# Changing a nanobody against the copper chaperone CopZ

The target is the copper chaperone CopZ from Nocardioidaceae.

Target sequence: MMRDTPRTFVGSVVLLLEAPVGRRTAEDLPAAIGALPGIVRCEVDVAAATLVVTAEDPVERADVVAAVERLGCRVRR

Starting nanobody, numbered sequentially along the chain: QVQLVESGGGSVQAGGSLRLSCAASGQTSSIATMGWFRQAPGKEREGVAALNTIGGNTYYADSVKGRFTVSLDNAKNTVYLQMNSLKPEDTALYYCAADDFIYINDIFRLDLEYWGQGTQVTVSA

The two are predicted to dock like this:
């Protein structure tokens, strides 16, 4: 079996976050996600517990998930 | 893990209607998008209709707009495809698919996370 091709995206994606999203986490997420190469915009909606991420170059979805989890937030399971 | 099971396929004459169902089970709270794809013999798999589980936005291939309607019953974790005014060119194996990301600019990408086994739709002239 060949190694798996990483799933990547360009443009905008929406992720569902596990609620509640803490205020500090919501303030820190844009900077943390924006530091990933290729990301140009990141917006958090605390009330909806959603994250919108915009890439102009291909970004691995796993890198976005890892950055969210490093801040102590979880992607919805 | 999420499991998707399609039902409702069958044979119908042109002009007829069918309703497909896709029941999701497992860790379904993570699902952000659900949709329908189809593959006719000798053709590439193509997107048909999809919806977002948050906000309720729907998307359709041009070839089915005005004839097909996708909808979601959140209580049953079931997505439906109402297929009206069926044509012989709608004959295909129809697949349900789902993912935990909404790809706003690429809704019908073929590498979604979860796929059903397919249900056959056959439309006679």
């Amino acid at each position: 079996m060949m190694r798996d091709t990483p799933r990547t995206f360009v443009g905008s994606v929406v992720l569902l976050l596990e609620a509640p999203v803490g205020r500090r986490t919501a303030e820190d997420l844009p900077a943390a996600i924006g530091a990933l190469p290729g990301i140009v915009r990141c917006e958090v909606d605390v009330a909806a517990a959603t994250l919108v991420v915009t890439a102009e170059d291909p970004v691995e979805r796993a890198d976005v998930v890892a950055a969210v989890e490093r801040l102590g937030c979880r992607v919805r399971r | 893990q999420v499991q998707l099971v399609e039902s409702g396929g069958g044979s119908v004459q042109a002009g007829g209607s069918l309703r497909l169902s896709c029941a999701a089970s497992g860790q379904t709270s993570s699902i952000a998008t659900m949709g329908w794809f189809r593959q006719a013999p000798g053709k590439e798999r193509e997107g048909v209709a999809a919806l977002n589980t948050i906000g309720g936005n729907t998307y359709y291939a041009d070839s089915v707009k005005g004839r097909f309607t996708v909808s979601l019953d959140n209580a049953k974790n079931t997505v439906y495809l109402q297929m009206n005014s069926l044509k012989p060119e709608d004959t295909a194996l129809y697949y349900c698919a789902a993912d935990d990301f909404i790809y706003i600019n690429d809704i019908f990408r073929l590498d979604l996370e979860y796929w059903g086994q397919g249900t056959q739709v056959t439309v006679s002239a």

Every structure and outcome here is a computed prediction, and none is a laboratory measurement.

## S29Y

Binder S29, in CDR1, hydrogen-bonds to the backbone of target R77. Does predicted binding drop when it becomes tyrosine?

No, it holds about steady, and the starting design remains the running best. Y29 instead hydrogen-bonds to target R76 and rests against it, apparently an even trade.

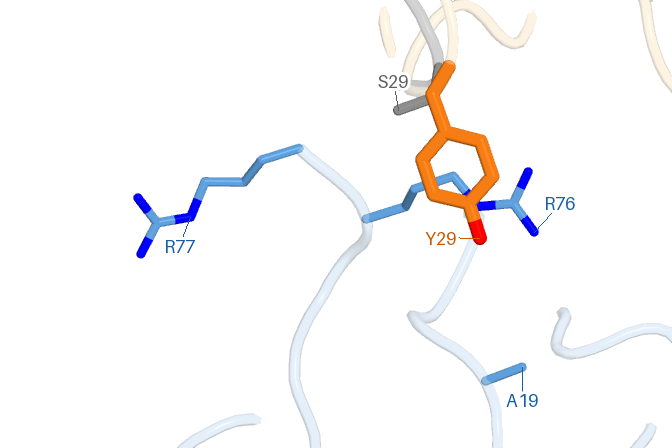
S29Y, with the old side chain gray, the new one orange, and target A19, R76 and R77 blue. Each close-up shows one of several predicted models, with close polar atoms joined by dashes; the text counts only contacts that most of the models share.

## F101I+I104Y

In the binder's CDR3, F101 lies against target V13, L15, R61 and V65. Binder I104 touches target S12 and V14 and shares a backbone hydrogen bond with S12. How would you characterise the effect of isoleucine at 101 and tyrosine at 104?

Very unfavourable: predicted binding suffers badly, and both changes are discarded. Y104 preserves the old contacts and binder D100 gains a salt bridge to target R77, but I101 no longer reaches target V65. Isoleucine may underfill this largely hydrophobic patch, although the tyrosine could share the blame.

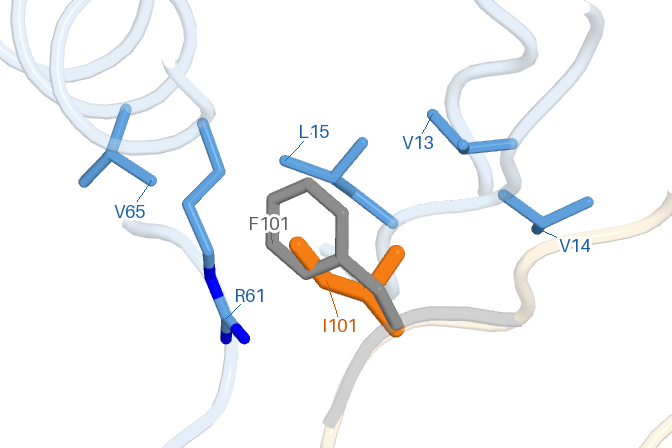
F101I among target V13, L15, R61 and V65.

## A32G

Binder A32, in CDR1, leans on target L16. With glycine here, does the binder attach better?

No, it is predicted to attach far less well, so alanine stays. G32 only grazes L16. Binder Y103 also loses target F9, and binder N105 loses its hydrogen bond to target S12. The missing methyl group and glycine's flexibility may together unsettle the neighbouring CDR3.

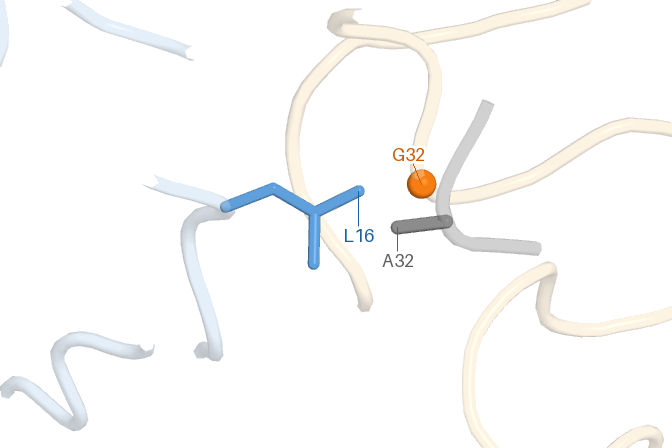
A32G beside target L16.

## N105D

Binder N105, in CDR3, hydrogen-bonds to the backbone of target S12. Is there any binding penalty for making it aspartate?

None; the prediction is a bonus, and this variant becomes the running best. D105 bonds to the same backbone, so the contacts do not explain the gain. A negative charge may suit this arginine-rich site.

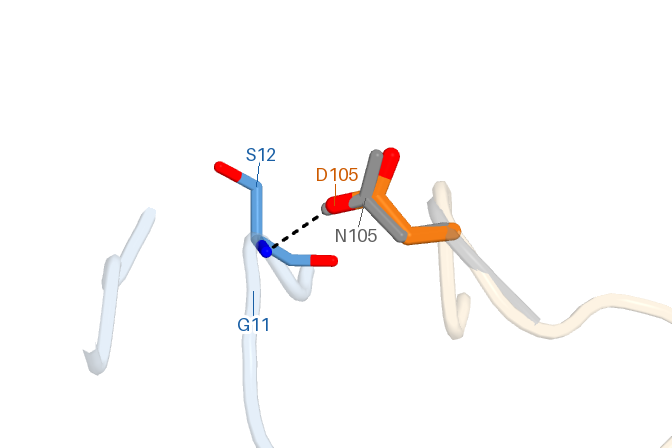
N105D beside target G11 and S12.

## I54L

Binder I54, in CDR2, sits against target L16. Which word fits binding with leucine here, stronger or weaker?

Weaker, by prediction, so isoleucine stays. L54 still touches L16, leaving no obvious cause. The side chains differ only in branching, which may subtly alter the fit.

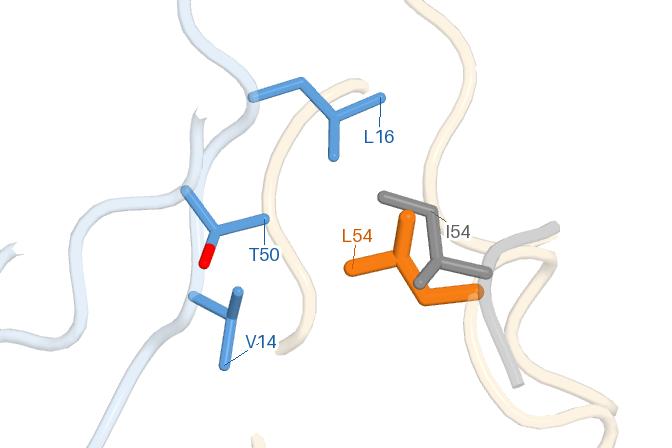
I54L near target V14, L16 and T50.

## S29D+F101W

Binder S29 bonds to the backbone of target R77, while binder F101 covers target V13, L15, R61 and V65. Does binding drop with aspartate at 29 and tryptophan at 101?

No, predicted binding climbs, and both changes join N105D in the running best. D29 makes a backbone hydrogen bond to target R76. W101 keeps target V13, L15 and R61, gives up V65, and reaches F9 and V64. The larger ring plausibly fills the space between the target's strand and helix better, though this variant alone cannot divide the credit.

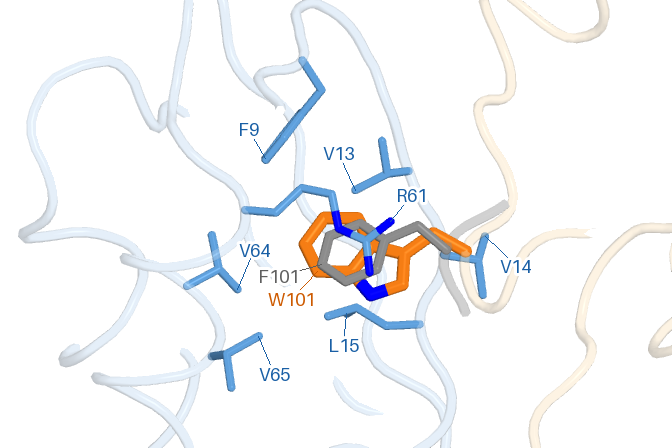
F101W among target F9, V13, L15, R61, V64 and V65.

## I54L

Binder I54 still rests on target L16. What effect does leucine have in the present running best?

A neutral one: predicted binding is essentially unaltered, and I54 is retained. L54 again touches L16. Since the same change hurt earlier, any preference for isoleucine seems to depend on the rest of the binder.

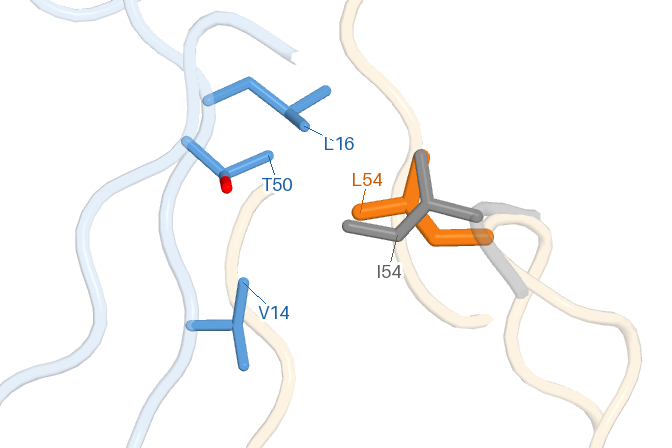
I54L with target V14, L16 and T50.

## D29G+I102A

Binder D29 makes a backbone hydrogen bond to target R76. Binder I102, in CDR3, lies against target V14 and pairs with its backbone. With glycine at 29 and alanine at 102, would you say the binder attaches better?

No, it is modelled to attach about as before, and the running best stands. G29 hardly meets the target, while A102 loses the packing but keeps the backbone bond, which needs no large side chain. New contacts may compensate, including binder I54 against target V14 and T50.

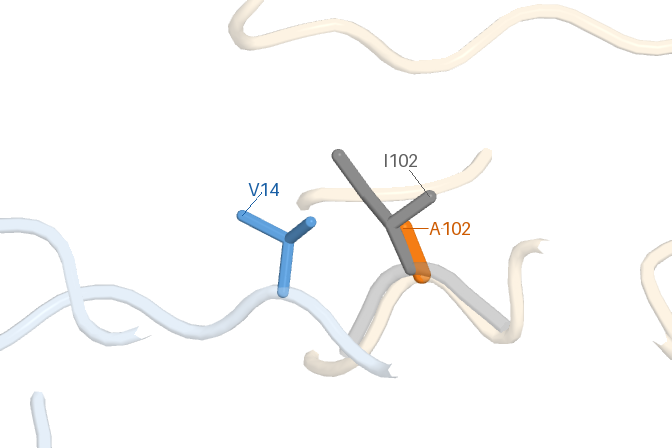
I102A beside target V14.

## Y103L

Binder Y103, in CDR3, nestles against target F9 and V13 and hydrogen-bonds to target R7 and R61. Is there any penalty for leucine?

Yes, a large predicted penalty, so tyrosine stays. L103 merely brushes target S12 and V13, and binder R109 loses its bond to the backbone of target T8. Hydrophobicity alone seems insufficient without tyrosine's ring and hydroxyl.

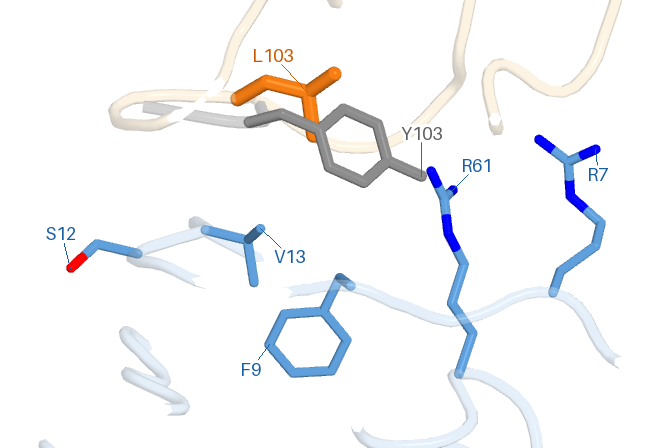
Y103L among target R7, F9, S12, V13 and R61.

## W101F

Binder W101 spans target F9, V13, L15, R61 and V64. If phenylalanine returns, is binding stronger or weaker?

Weaker in the prediction, and W101 is kept. F101 regains target V65 but loses F9 and V64. Because binder D29 is still present, this comparison isolates a benefit from tryptophan, probably through its broader ring.

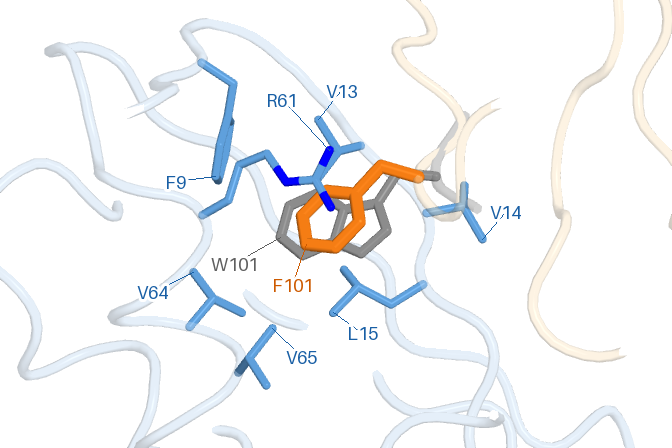
W101F among target F9, V13, L15, R61, V64 and V65.

## Y103G

Glycine removes the side chain with which binder Y103 engages target R7, F9, V13 and R61. Does binding drop?

Yes, predicted binding drops steeply, and the change is rejected. G103 scarcely reaches target S12 and V13, and binder D100 loses its salt bridge to target R61. As with leucine, the likely cost is losing aromatic packing and hydrogen bonding together.

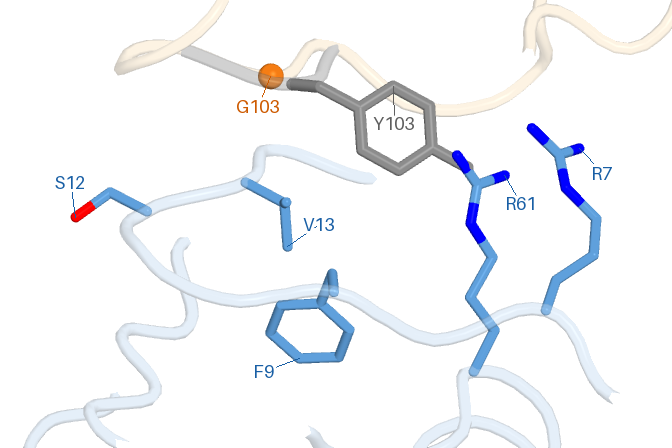
Y103G among target R7, F9, S12, V13 and R61.

## D105N

Binder D105 hydrogen-bonds to the backbone of target S12. How would you describe the effect of restoring asparagine?

Neutral: computed binding is about the same, and D105 remains. N105 keeps the bond and also touches target G11. Aspartate's earlier advantage does not show here, perhaps because binder D29 now supplies extra negative charge.

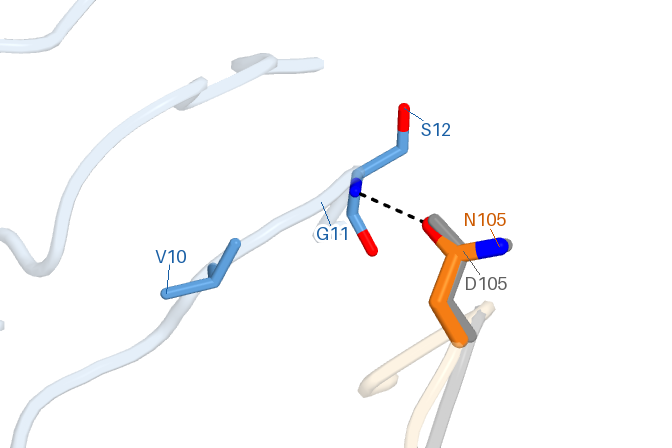
D105N beside target V10, G11 and S12.

## L112K

Binder L112, in CDR3, only skims target R7. Does lysine here make the binder attach better?

No, it is expected to attach much as before, so leucine stays. K112 has equally little contact with R7, which probably explains why the like charge is tolerated.

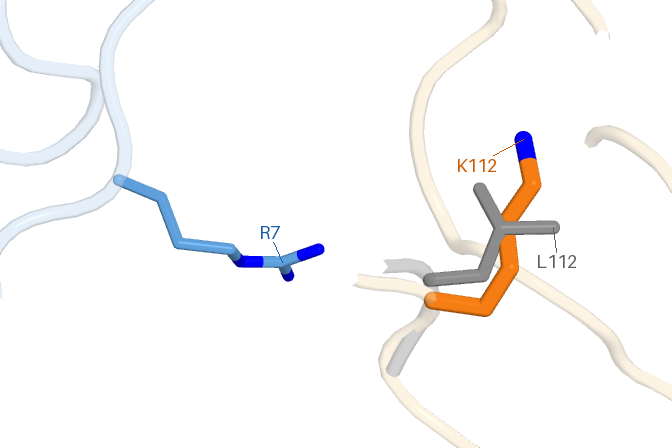
L112K near target R7.

## W101F+E113T

Binder W101 covers target F9, V13, L15, R61 and V64, and binder E113, in CDR3, forms a salt bridge with target R7. Is there any penalty for phenylalanine at 101 with threonine at 113?

Yes, a penalty is predicted, and neither change is kept. F101 again trades target F9 and V64 for V65, while T113 holds R7 by a hydrogen bond. W101F hurts on its own, so the lost salt bridge need not be responsible.

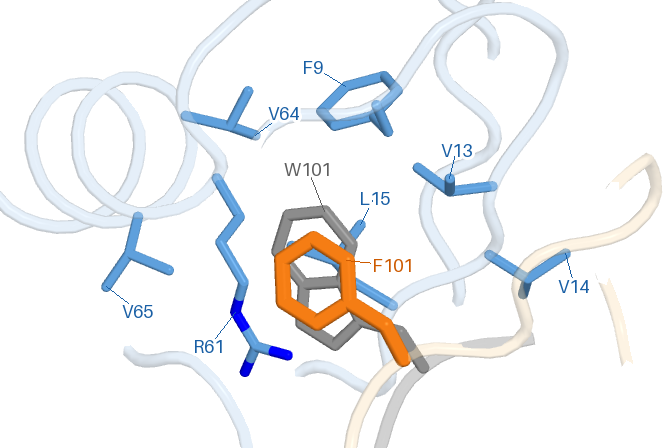
W101F with target F9, V13, L15, R61, V64 and V65.

## D100G+L112I

In CDR3, binder D100 forms a salt bridge with target R61, while binder L112 grazes target R7. With glycine at 100 and isoleucine at 112, is binding stronger or weaker?

Far weaker, as modelled, and the running best stands. G100 has no stable contact, and the binder shifts on the target. I112 gains a backbone hydrogen bond to R7, but binder S30 leaves target R76 and R77, and binder I54 leaves target L16. Glycine may loosen the loop, though neither change is tested alone.

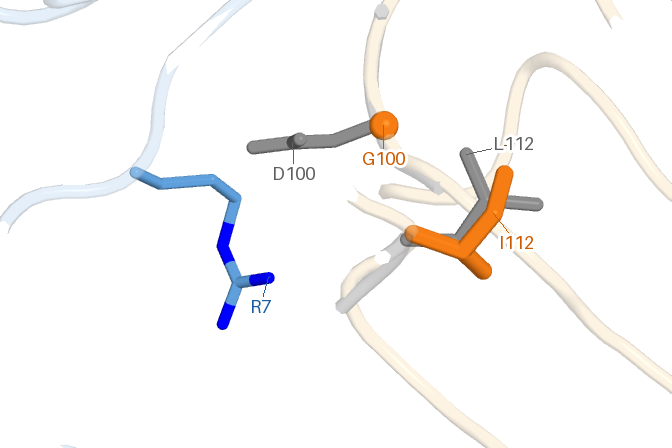
D100G+L112I with target R7, the old binder superimposed on the new pose.

## S30T+D111E

Binder S30, in CDR1, touches target R76 and R77. Binder D111, in CDR3, holds target R7 through a salt bridge and a backbone hydrogen bond. Does binding drop with threonine at 30 and glutamate at 111?

Yes, predicted binding falls sharply, and both changes are discarded. The binder repositions, T30 keeps only R77, E111 finds no lasting partner, and binder W101 loses target V64. Glutamate preserves the charge but may be too long for this spot; threonine's added bulk could also contribute.

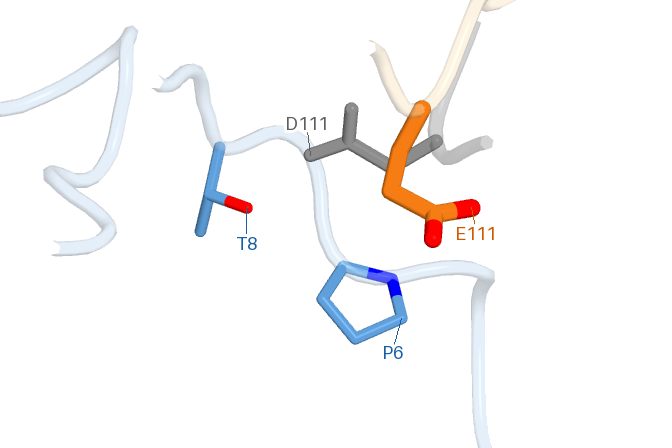
D111E with target P6 and T8, the old binder superimposed on the new pose.

## D100N+L112N

Binder D100 pairs with target R61, and binder L112 lies at the fringe of target R7. What is the effect of asparagine at both positions?

Neutral: predicted binding hardly moves, and the running best is unchanged. Both asparagines make only glancing contacts, so the salt bridge from 100 appears dispensable. The damage from D100G+L112I therefore more likely comes from glycine's flexibility or from isoleucine than from lost charge.

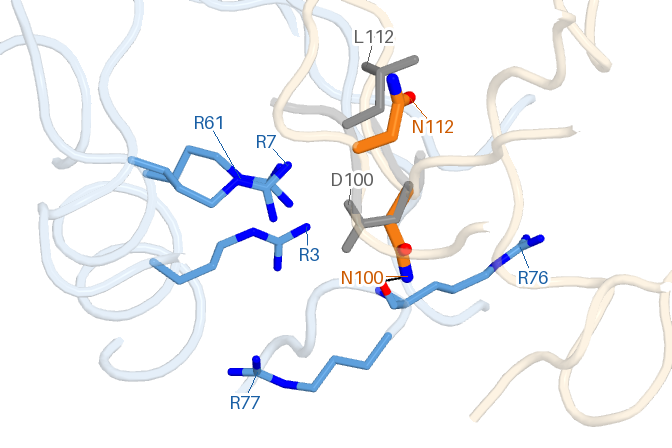
D100N+L112N with target R3, R7, R61, R76 and R77.

## N52D

Binder N52, in CDR2, has no consistent contact with the target. With aspartate here, does the binder attach better?

Yes, it is predicted to attach better, and this variant becomes the running best. D52 makes no stable contact either, but binder I54 now meets target T50, binder D105 meets target G11, and binder D111 rests against target R7. The benefit seems indirect, perhaps through loop adjustment or long-range attraction to the target's arginines.

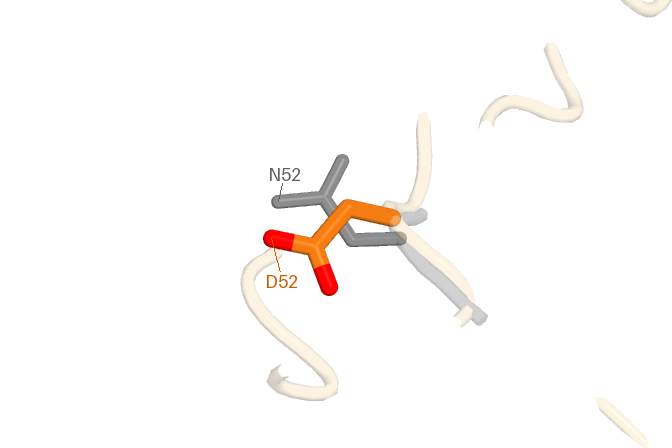
N52D, with no target residue close enough to be drawn.

## What CopZ wants from a binder

The best design overall carries S29D+N52D+F101W+N105D. It is predicted to bind far better than the start, with a confidently modelled interface.

Final sequence: QVQLVESGGGSVQAGGSLRLSCAASGQTDSIATMGWFRQAPGKEREGVAALDTIGGNTYYADSVKGRFTVSLDNAKNTVYLQMNSLKPEDTALYYCAADDWIYIDDIFRLDLEYWGQGTQVTVSA

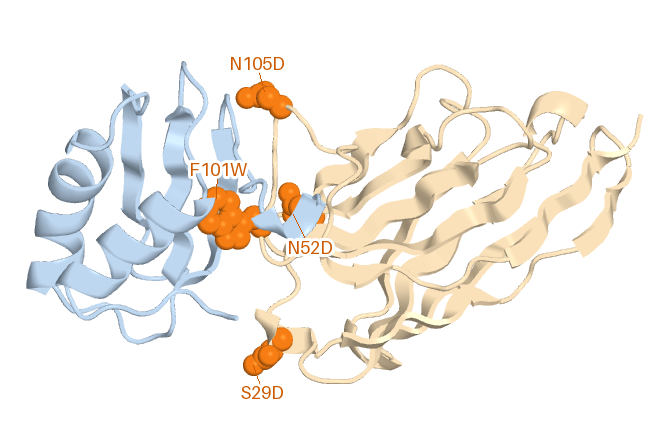
The final complex, with the target pale blue, the binder pale orange, and side chains that differ from the start as orange spheres.

The predictions favour an interface carried by the binder's CDR3, with large aromatic side chains at its centre. Tryptophan at 101 covers target F9, V13, L15, R61 and V64, and tyrosine at 103 touches target F9 and V13 while hydrogen-bonding to R61. Binder positions 102 and 104 pair through their backbones with the target strand at V14 and S12, and a large side chain at 102 appears optional.

Around this core, acidic binder residues meet target arginines: D99 bridges to R7 and R61, D100 to R61, and E113 to R7, which D111 also holds. Aspartate is favoured at binder position 52, and in one setting at 105, although not every charge is needed. Binder A32 and I54 are worth keeping near target L16, while binder position 29 accepts varied side chains and 112 tolerates lysine or asparagine.

The predictions argue against smaller side chains at binder positions 101 and 103 and against glycine at 32. They also disfavour D100G+L112I and S30T+D111E, each of which shifts how the binder sits on the target.